# Mutations in a minibinder against an ABM domain-containing protein

The target is an ABM domain-containing protein.

Target sequence: MVMLTSCHSSFTFFIGRCPSDVLIQEERLMICYTTTFLAVPGFEKEVMTILREHVKQSKKEQGLIASQAYRSETEPRRFFIYHVFTDSADNDVRRATKFYGEYILASLHGMFDTESLLMDRYQPITELDSRHLKTTGA

Starting binder sequence: DNYDDEEVEELVETSVRNIAREAGLSEEEAEELKSKLLDAYYEEGYTFNEILKAIFRAYKELQR

This is the structural model for those sequences.
């Protein structure tokens, strides 16, 4: 108790030395990038084709844990994509910029409303356990 | 704010290099594009997403 009040954080130094404590301080298990946009009217099917291929190819990317693309049911021109990367890599920004470069180069230019484009970055609150989701045995 | 200066500079560098390759930009033209994008970030206060949109607009313009 006394150590919590003042003791120069010797206790903190000891805790910081443990691998698990370091992992807790540094490790953000995963990071999620999201992207949404409106397709230009008439290009929805082409966008779907390109995104389908993009997600397939992205599975080869080092450090990518998961990726999925979606089309809105209520706004058929709106698309949503997410990419989940390991947060253990020092090059997360380089991987994100590689994906955005591929968007520019992969012929999405001219197929969506540039002003509708939004990318965001999220830290996970929970871990996905697909085994539990699929084995609820209904 | 969610992105730091290094992240924006990497986005600009990578994107301009890709645009230059695809559109056949000279080194001088690519450097001018890079400078305009970085000025938008540092002088005009563009966010990461605003820079991303600017890159995409530039690519669209140069592919015509």
């Amino acid at each position: 108790m006394v150590m919590l009040t003042s003791c120069h954080s010797s206790f903190t130094f000891f805790i910081g030395r443990c691998p698990s404590d370091v992992l807790i301080q540094e490790e953000r298990l995963m990071i999620c990038y999201t992207t949404t946009f409106l397709a230009v009217p008439g290009f929805e099917k082409e966008v779907m084709t390109i995104l389908r291929e993009h997600v397939k190819q992205s599975k080869k990317e080092q450090g990518l844990i998961a990726s999925q693309a979606y089309r809105s049911e209520t706004e058929p021109r709106r698309f949503f994509i997410y990419h989940v990367f390991t947060d253990s890599a020092d090059n997360d920004v380089r991987r994100a910029t590689k994906f955005y470069g591929e968007y520019i180069l992969a012929s999405l230019h001219g197929m969506f409303d540039t002003e509708s484009l939004l990318m965001d970055r999220y830290q996970p609150i929970t871990e996905l356990d697909s085994r539990h989701l699929k084995t609820t045995g209904a | 704010d969610n992105y730091d200066d290094e992240e924006v500079e990497e986005l600009v560098e990578t994107s301009v290099r890709n645009i230059a390759r695809e559109a056949g930009l000279s080194e001088e033209e690519a450097e001018e594009l890079k400078s305009k994008l970085l000025d938008a970030y540092y002088e005009e206060g563009y966010t990461f997403n605003e820079i991303l949109k600017a890159i995409f607009r530039a690519y669209k313009e140069l592919q015509r």

All structures and changes in binding described here are computational predictions, not experimental observations.

## Glu7Ile and Glu10Arg

Glu7Ile with Glu10Arg weakens the modelled interaction relative to the starting design, which remains the baseline. Both glutamates lie in binder helix 1, where Glu7 forms a salt bridge with target Arg121 and Glu10 with target Arg94. The variant cannot be placed reliably on the target. Removing two negative charges and adding a positive one probably suits these arginines poorly.

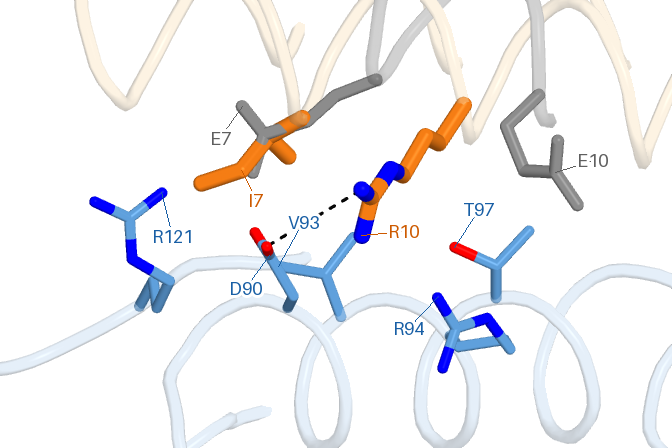
Glu7Ile and Glu10Arg near target Val93, Arg94 and Arg121, with old side chains in gray, new ones in orange and target residues in blue. Each close-up shows one of several predicted models, with close polar atoms joined by dashes; the text goes by what most predictions agree on, which may be fewer bonds.

## Lys53Arg and Lys60Arg

With Lys53Arg and Lys60Arg, both in helix 3, the modelled interaction gets stronger. Binder residue 53 still lies against target Thr114 and Glu115, but its hydrogen bond moves from the backbone of Glu115 to that of Leu117. Binder Lys60 has no stable partner, whereas Arg60 hydrogen-bonds to target Thr114. Charge is unchanged, so the gain may reflect arginine's longer reach and additional hydrogen-bond donors. Both mutations enter the baseline.

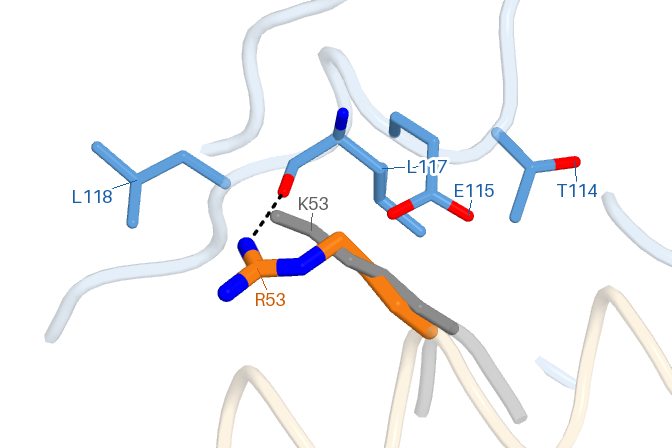
Lys53Arg beside target Thr114, Glu115, Leu117 and Leu118.

## Glu7Lys and Phe56Met

The modelled interaction is much weaker with Glu7Lys and Phe56Met, and neither is kept. In the baseline, binder Glu7 pairs with target Arg121, and Phe56 in helix 3 sits among target Ile104, Leu105, Phe112 and Leu117. No dependable arrangement emerges for the variant. Charge reversal beside Arg121 is a plausible cause, although exchanging a rigid ring for a flexible chain may also contribute.

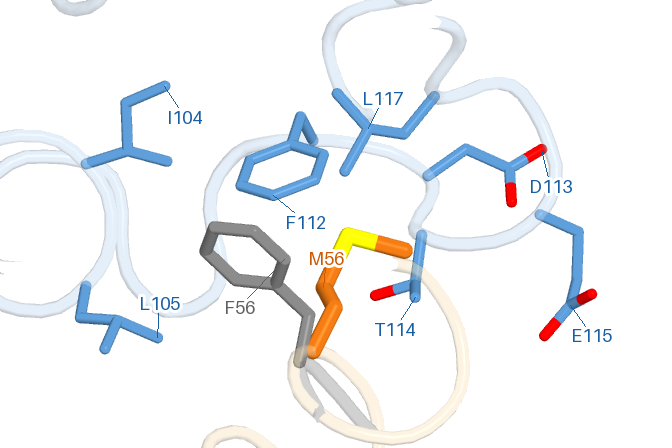
Phe56Met laid onto the earlier design's pose, near target Ile104, Leu105, Phe112 and Leu117.

## Asn49Phe and Tyr59Leu

Combining Asn49Phe and Tyr59Leu greatly weakens the modelled interaction, so the baseline stands. Both helix 3 residues hydrogen-bond to the target's backbone, Asn49 at Met119 and Tyr59 at Leu105, and they also touch target Leu118 and His109, respectively. The variant's contacts are uncertain, but neither new side chain can form a hydrogen bond, which may account for part of the loss.

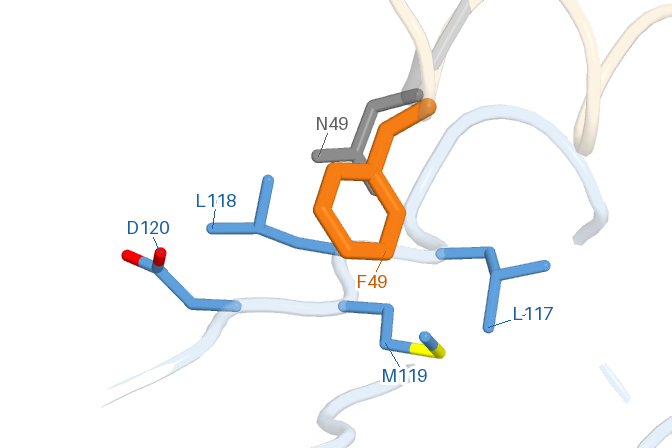
Asn49Phe laid onto the earlier design's pose, beside target Leu118, Met119 and Asp120.

## Phe48Met and Gln63Met

Phe48Met and Gln63Met give a weaker modelled interaction and are dropped. At opposite ends of binder helix 3, Phe48 rests on target Met119 and Gln63 on target His109. Each methionine only grazes the corresponding partner, suggesting that a flexible hydrophobic chain does not reproduce the original fit.

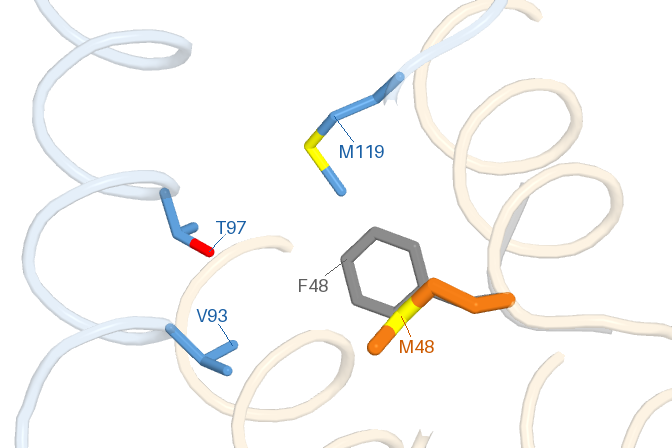
Phe48Met with target Val93, Thr97 and Met119.

## Arg53Gln and Tyr59Lys

A large weakening of the modelled interaction follows Arg53Gln and Tyr59Lys, leaving the baseline unchanged. Binder Arg53 and Tyr59 hydrogen-bond to the backbones of target Leu117 and Leu105, respectively, and the variant's position on the target is unresolved. Glutamine may be too short to replace arginine, while lysine lacks the ring that lies against target Leu105 and His109.

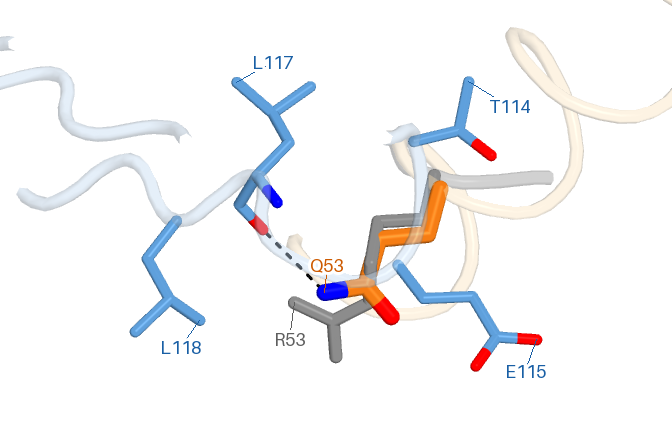
Arg53Gln near target Thr114, Glu115 and Leu117.

## Leu11Met and Phe48Lys

Leu11Met with Phe48Lys makes the modelled interaction much weaker, and the pair is discarded. Binder residue 11, in helix 1, touches target Thr97 as either leucine or methionine. Binder Lys48 still reaches target Met119 but brings a positive charge close to target Arg121. Repulsion and the cost of partly burying a charge are likely penalties. New contacts from binder Tyr3 to target Ile31 and from binder Asp4 to Arg121 do not compensate.

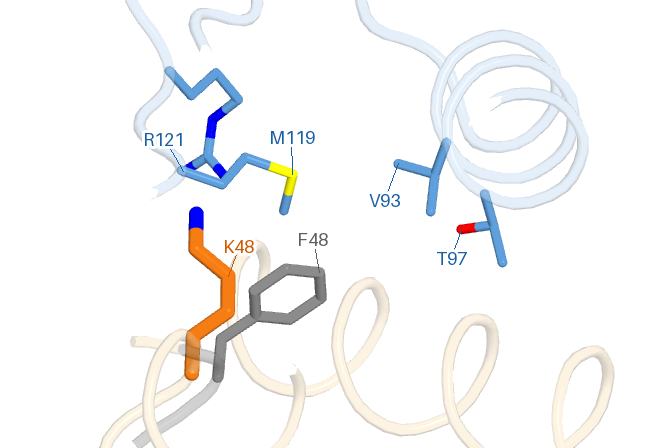
Phe48Lys among target Val93, Thr97, Met119 and Arg121.

## Asp1Asn and Arg57Lys

The modelled interaction becomes far weaker with Asp1Asn and Arg57Lys, so neither is retained. Binder Asp1, at the N-terminus, has no consistent target contact, while Arg57 in helix 3 touches target Thr114 and forms a salt bridge with Glu115. The variant has no reliable placement. Because lysine preserves the positive charge, the known contacts do not explain so large a loss.

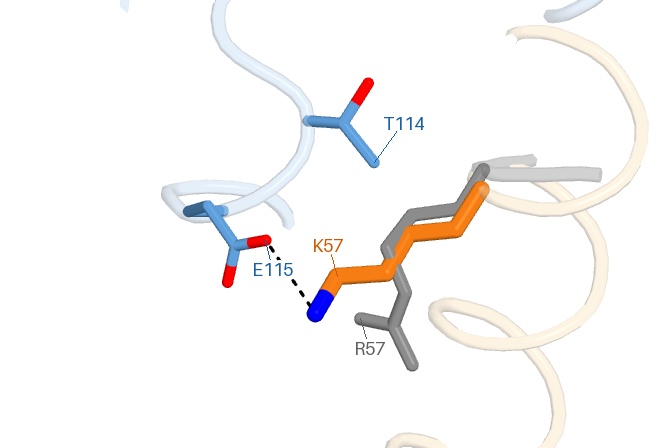
Arg57Lys beside target Thr114 and Glu115.

## Tyr3Phe, Glu10Ile and Asn18Phe

Together, Tyr3Phe, Glu10Ile and Asn18Phe strengthen the modelled interaction, and this variant becomes the baseline. In the binder's N-terminal loop, Tyr3 touches target Val93 and Arg121, whereas Phe3 lies across the target's strand residues Tyr33, Met119, Asp120 and Arg121. Binder Ile10 gives up the salt bridge to target Arg94 but packs against that residue and Val93.

Farther along helix 1, Asn18 only brushes target Gly101 and Glu102, while Phe18 covers Glu102, Leu105 and Ala106. All three mutations make the binder more hydrophobic, so greater burial of nonpolar surface is a reasonable explanation, though their contributions cannot be separated.

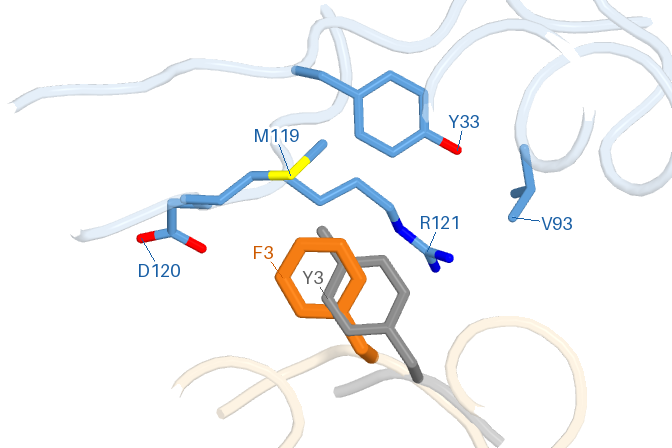
Tyr3Phe with target Tyr33, Val93, Met119, Asp120 and Arg121.

## Glu6Asp and Ile19Leu

Glu6Asp and Ile19Leu, both in helix 1, leave the modelled interaction essentially unchanged and are not adopted. Either acid at binder position 6 sits near the like charge of target Asp90, and Leu19 loses only a marginal contact with target Leu105. The hydrogen bond from binder Arg60 to target Thr114, which comes and goes between structures, reappears without a net benefit.

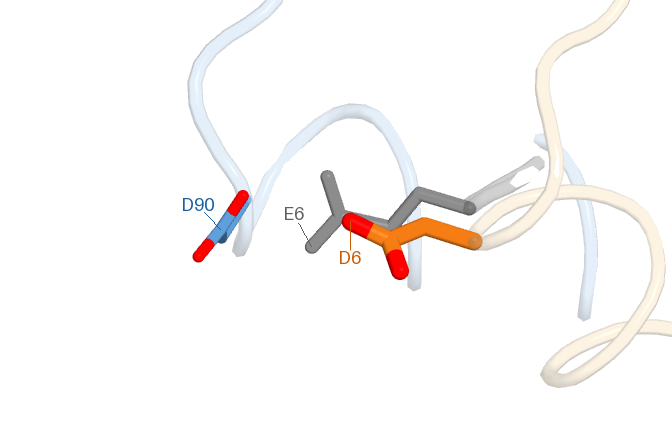
Glu6Asp near target Asp90.

## Phe18Tyr and Arg57His

With Phe18Tyr and Arg57His, the modelled interaction stays about the same, and the baseline is kept. Binder Tyr18 loses contact with target Glu102 but remains on Leu105 and Ala106. Binder His57 replaces the salt bridge to target Glu115 with a hydrogen bond and touches Thr114. Each substitute seems to preserve much of the original role, although opposing effects could also cancel.

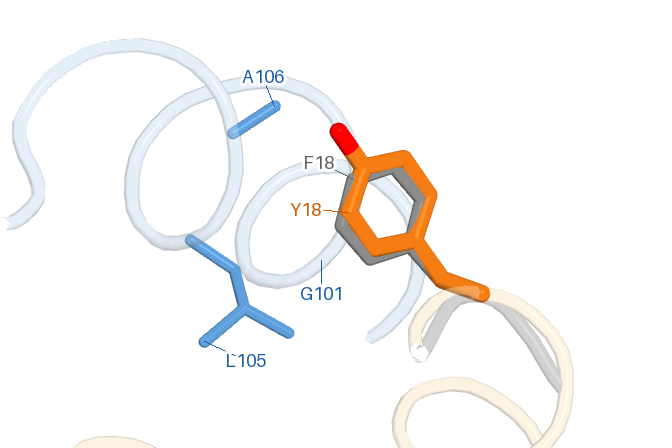
Phe18Tyr near target Gly101, Leu105 and Ala106, with the old binder laid onto the new pose.

## Thr14Asn and Phe56Val

Thr14Asn and Phe56Val make the modelled interaction much stronger, and both join the baseline. In binder helix 1, Thr14 scarcely reaches target Thr97, whereas Asn14 hydrogen-bonds to it. Binder Val56 keeps contact with target Phe112 and adds Thr114, giving up Ile104, Leu105 and Leu117. Nearby, binder Arg60 gains hydrogen bonds to target Thr114 and the backbone of Phe112. The smaller valine may let helix 3 settle against this part of the target, but its effect is not isolated from that of Asn14.

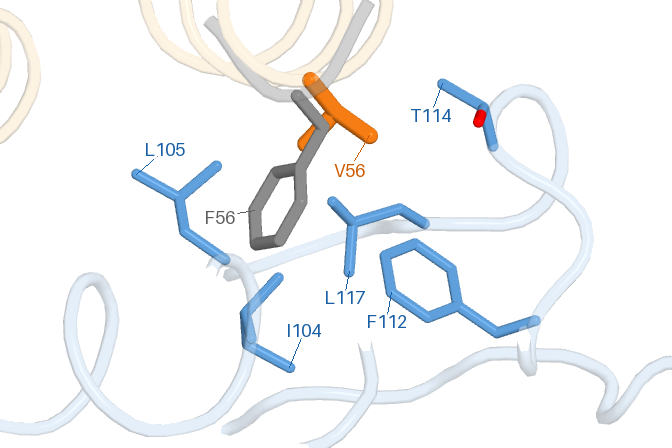
Phe56Val among target Ile104, Leu105, Phe112, Thr114 and Leu117.

## Asn2Ser and Phe3Tyr

The modelled interaction gets weaker with Asn2Ser and Phe3Tyr, which are set aside. Binder residue 2 loses a faint contact with target Arg121. Binder Tyr3 keeps Arg121 but loses target Tyr33, Met119 and Asp120, and a new contact between binder Val56 and target Tyr100 does not make up the difference. Alongside the earlier gain that included Tyr3Phe, this suggests that the added hydroxyl fits poorly against the target's strands.

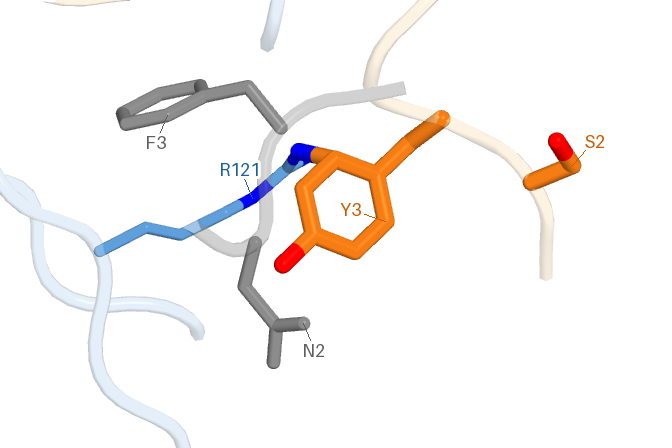
Asn2Ser and Phe3Tyr near target Arg121, with the old binder laid onto the new pose.

## Glu7Asp, Asn14His and Arg60Gln

Little changes in the modelled interaction with Glu7Asp, Asn14His and Arg60Gln, so the baseline remains. Binder Asp7 preserves the salt bridge to target Arg121. Binder His14 rests on target Thr97 and hydrogen-bonds to Arg94 instead. Binder Gln60 loses the bond to the backbone of target Phe112 but keeps the one to Thr114, and the backbone of binder Asn2 gains one to Arg121. Retained and replacement polar contacts appear to balance the losses.

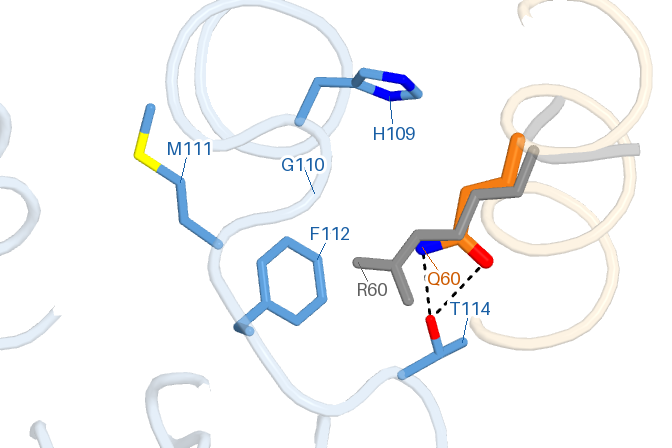
Arg60Gln beside target His109, Phe112 and Thr114.

## Glu6Tyr and Glu7Pro

Glu6Tyr with Glu7Pro weakens the modelled interaction, and neither is carried forward. Binder Tyr6 removes the like charge near target Asp90 but finds no lasting partner. Binder Pro7 loses both the packing against target Val93 and the salt bridge to Arg121, and may also disturb helix 1. These costs probably outweigh any relief of repulsion.

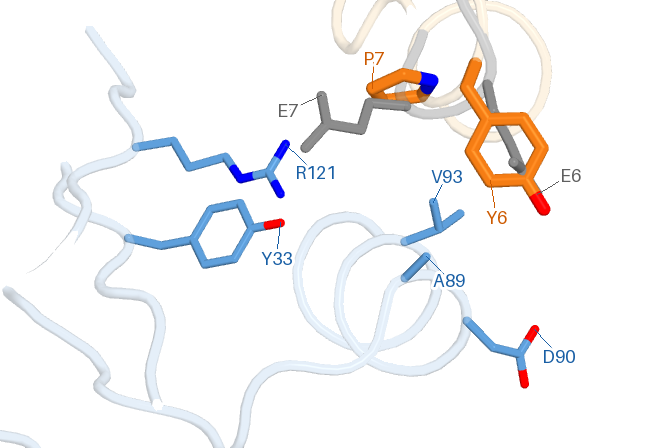
Glu6Tyr and Glu7Pro near target Asp90, Val93 and Arg121.

## Asn14Val and Leu52Val

A much weaker modelled interaction results from Asn14Val and Leu52Val, and the baseline holds. Binder Val14 touches target Thr97 but cannot reproduce the side-chain hydrogen bond. In helix 3, Val52 keeps leucine's contacts with target Tyr100 and Leu117, adds Met119 and hydrogen-bonds through its own backbone to Tyr100. Binder Arg17, meanwhile, comes close to target Arg94. That repulsion and the lost bond are the visible liabilities, although a looser fit of the shorter Val52 is also possible.

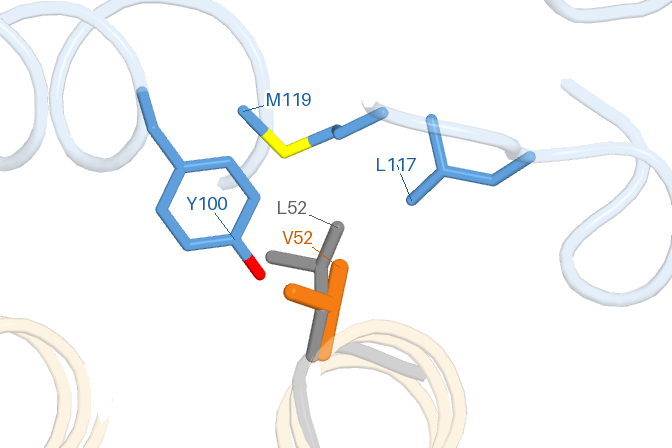
Leu52Val with target Tyr100, Leu117 and Met119.

## Asn14Gln, Asn49Tyr and Arg60Thr

The modelled interaction weakens greatly with Asn14Gln, Asn49Tyr and Arg60Thr, and none is kept. Binder Gln14 touches target Thr97 without the hydrogen bond. The short Thr60 loses the bonds to target Phe112 and Thr114 and hardly reaches His109. Binder Tyr49 preserves the contacts with target Leu118 and Met119, including the bond to the backbone. The losses at positions 14 and 60 are therefore the likelier causes, and new contacts from binder Asn2 to target Arg121 and binder Phe18 to target Gly101 do not offset them.

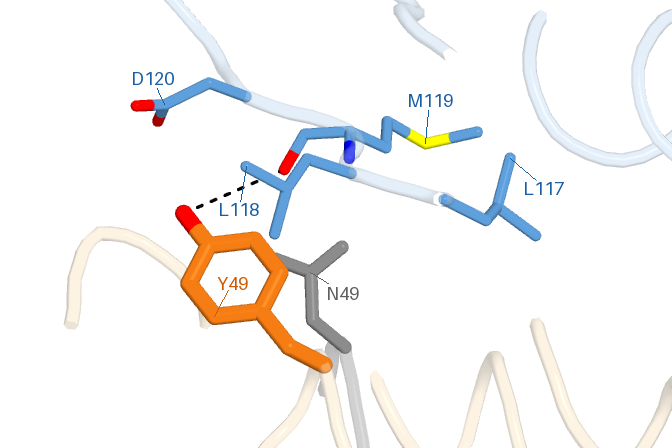
Asn49Tyr alongside target Leu117, Leu118, Met119 and Asp120.

## The resulting design

The best design overall carries Tyr3Phe, Glu10Ile, Thr14Asn, Asn18Phe, Lys53Arg, Phe56Val and Lys60Arg. Its modelled interaction is much stronger than that of the starting design, and its interface is predicted with confidence.

Final binder sequence: DNFDDEEVEILVENSVRFIAREAGLSEEEAEELKSKLLDAYYEEGYTFNEILRAIVRAYRELQR

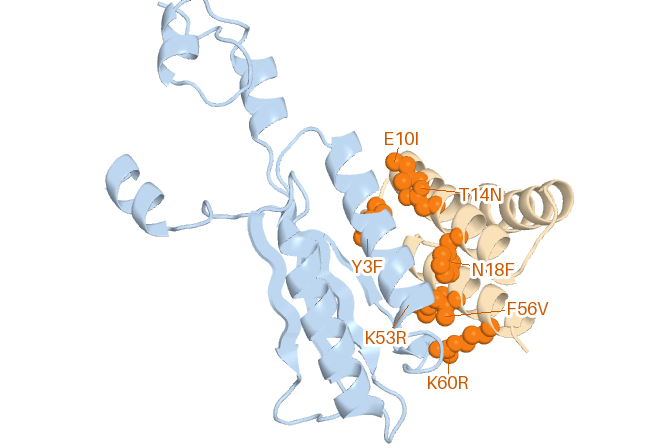
The final complex, with the target in pale blue, the binder in pale orange and side chains that differ from the start as orange spheres.

## What the predictions favor

Every variant combines mutations, so preferences at single positions are inferences. In the binder's N-terminal loop and helix 1, the predictions favor phenylalanine at position 3 against the target's strands, an acid at 7 facing target Arg121, and a hydrogen-bonding side chain at 14 that fits target Thr97 or Arg94. Hydrophobic isoleucine at 10 and an aromatic ring at 18, over target Leu105 and Ala106, complete this side.

In helix 3, they favor Phe48 on target Met119, Leu52 on target Tyr100 and Leu117, a compact Val56 by target Phe112, and Tyr59 against target Leu105 and His109. Around these, binder Asn49, Arg53 and Arg60 supply hydrogen bonds to the target's backbone, while arginine or histidine at 57 engages target Glu115.

The predictions disfavor positive charge at binder positions 7, 10 and 48, near the target's arginines, as well as proline at 7, loss of the rings at 48 and 59, and side chains at 14 and 60 that no longer hydrogen-bond to the target.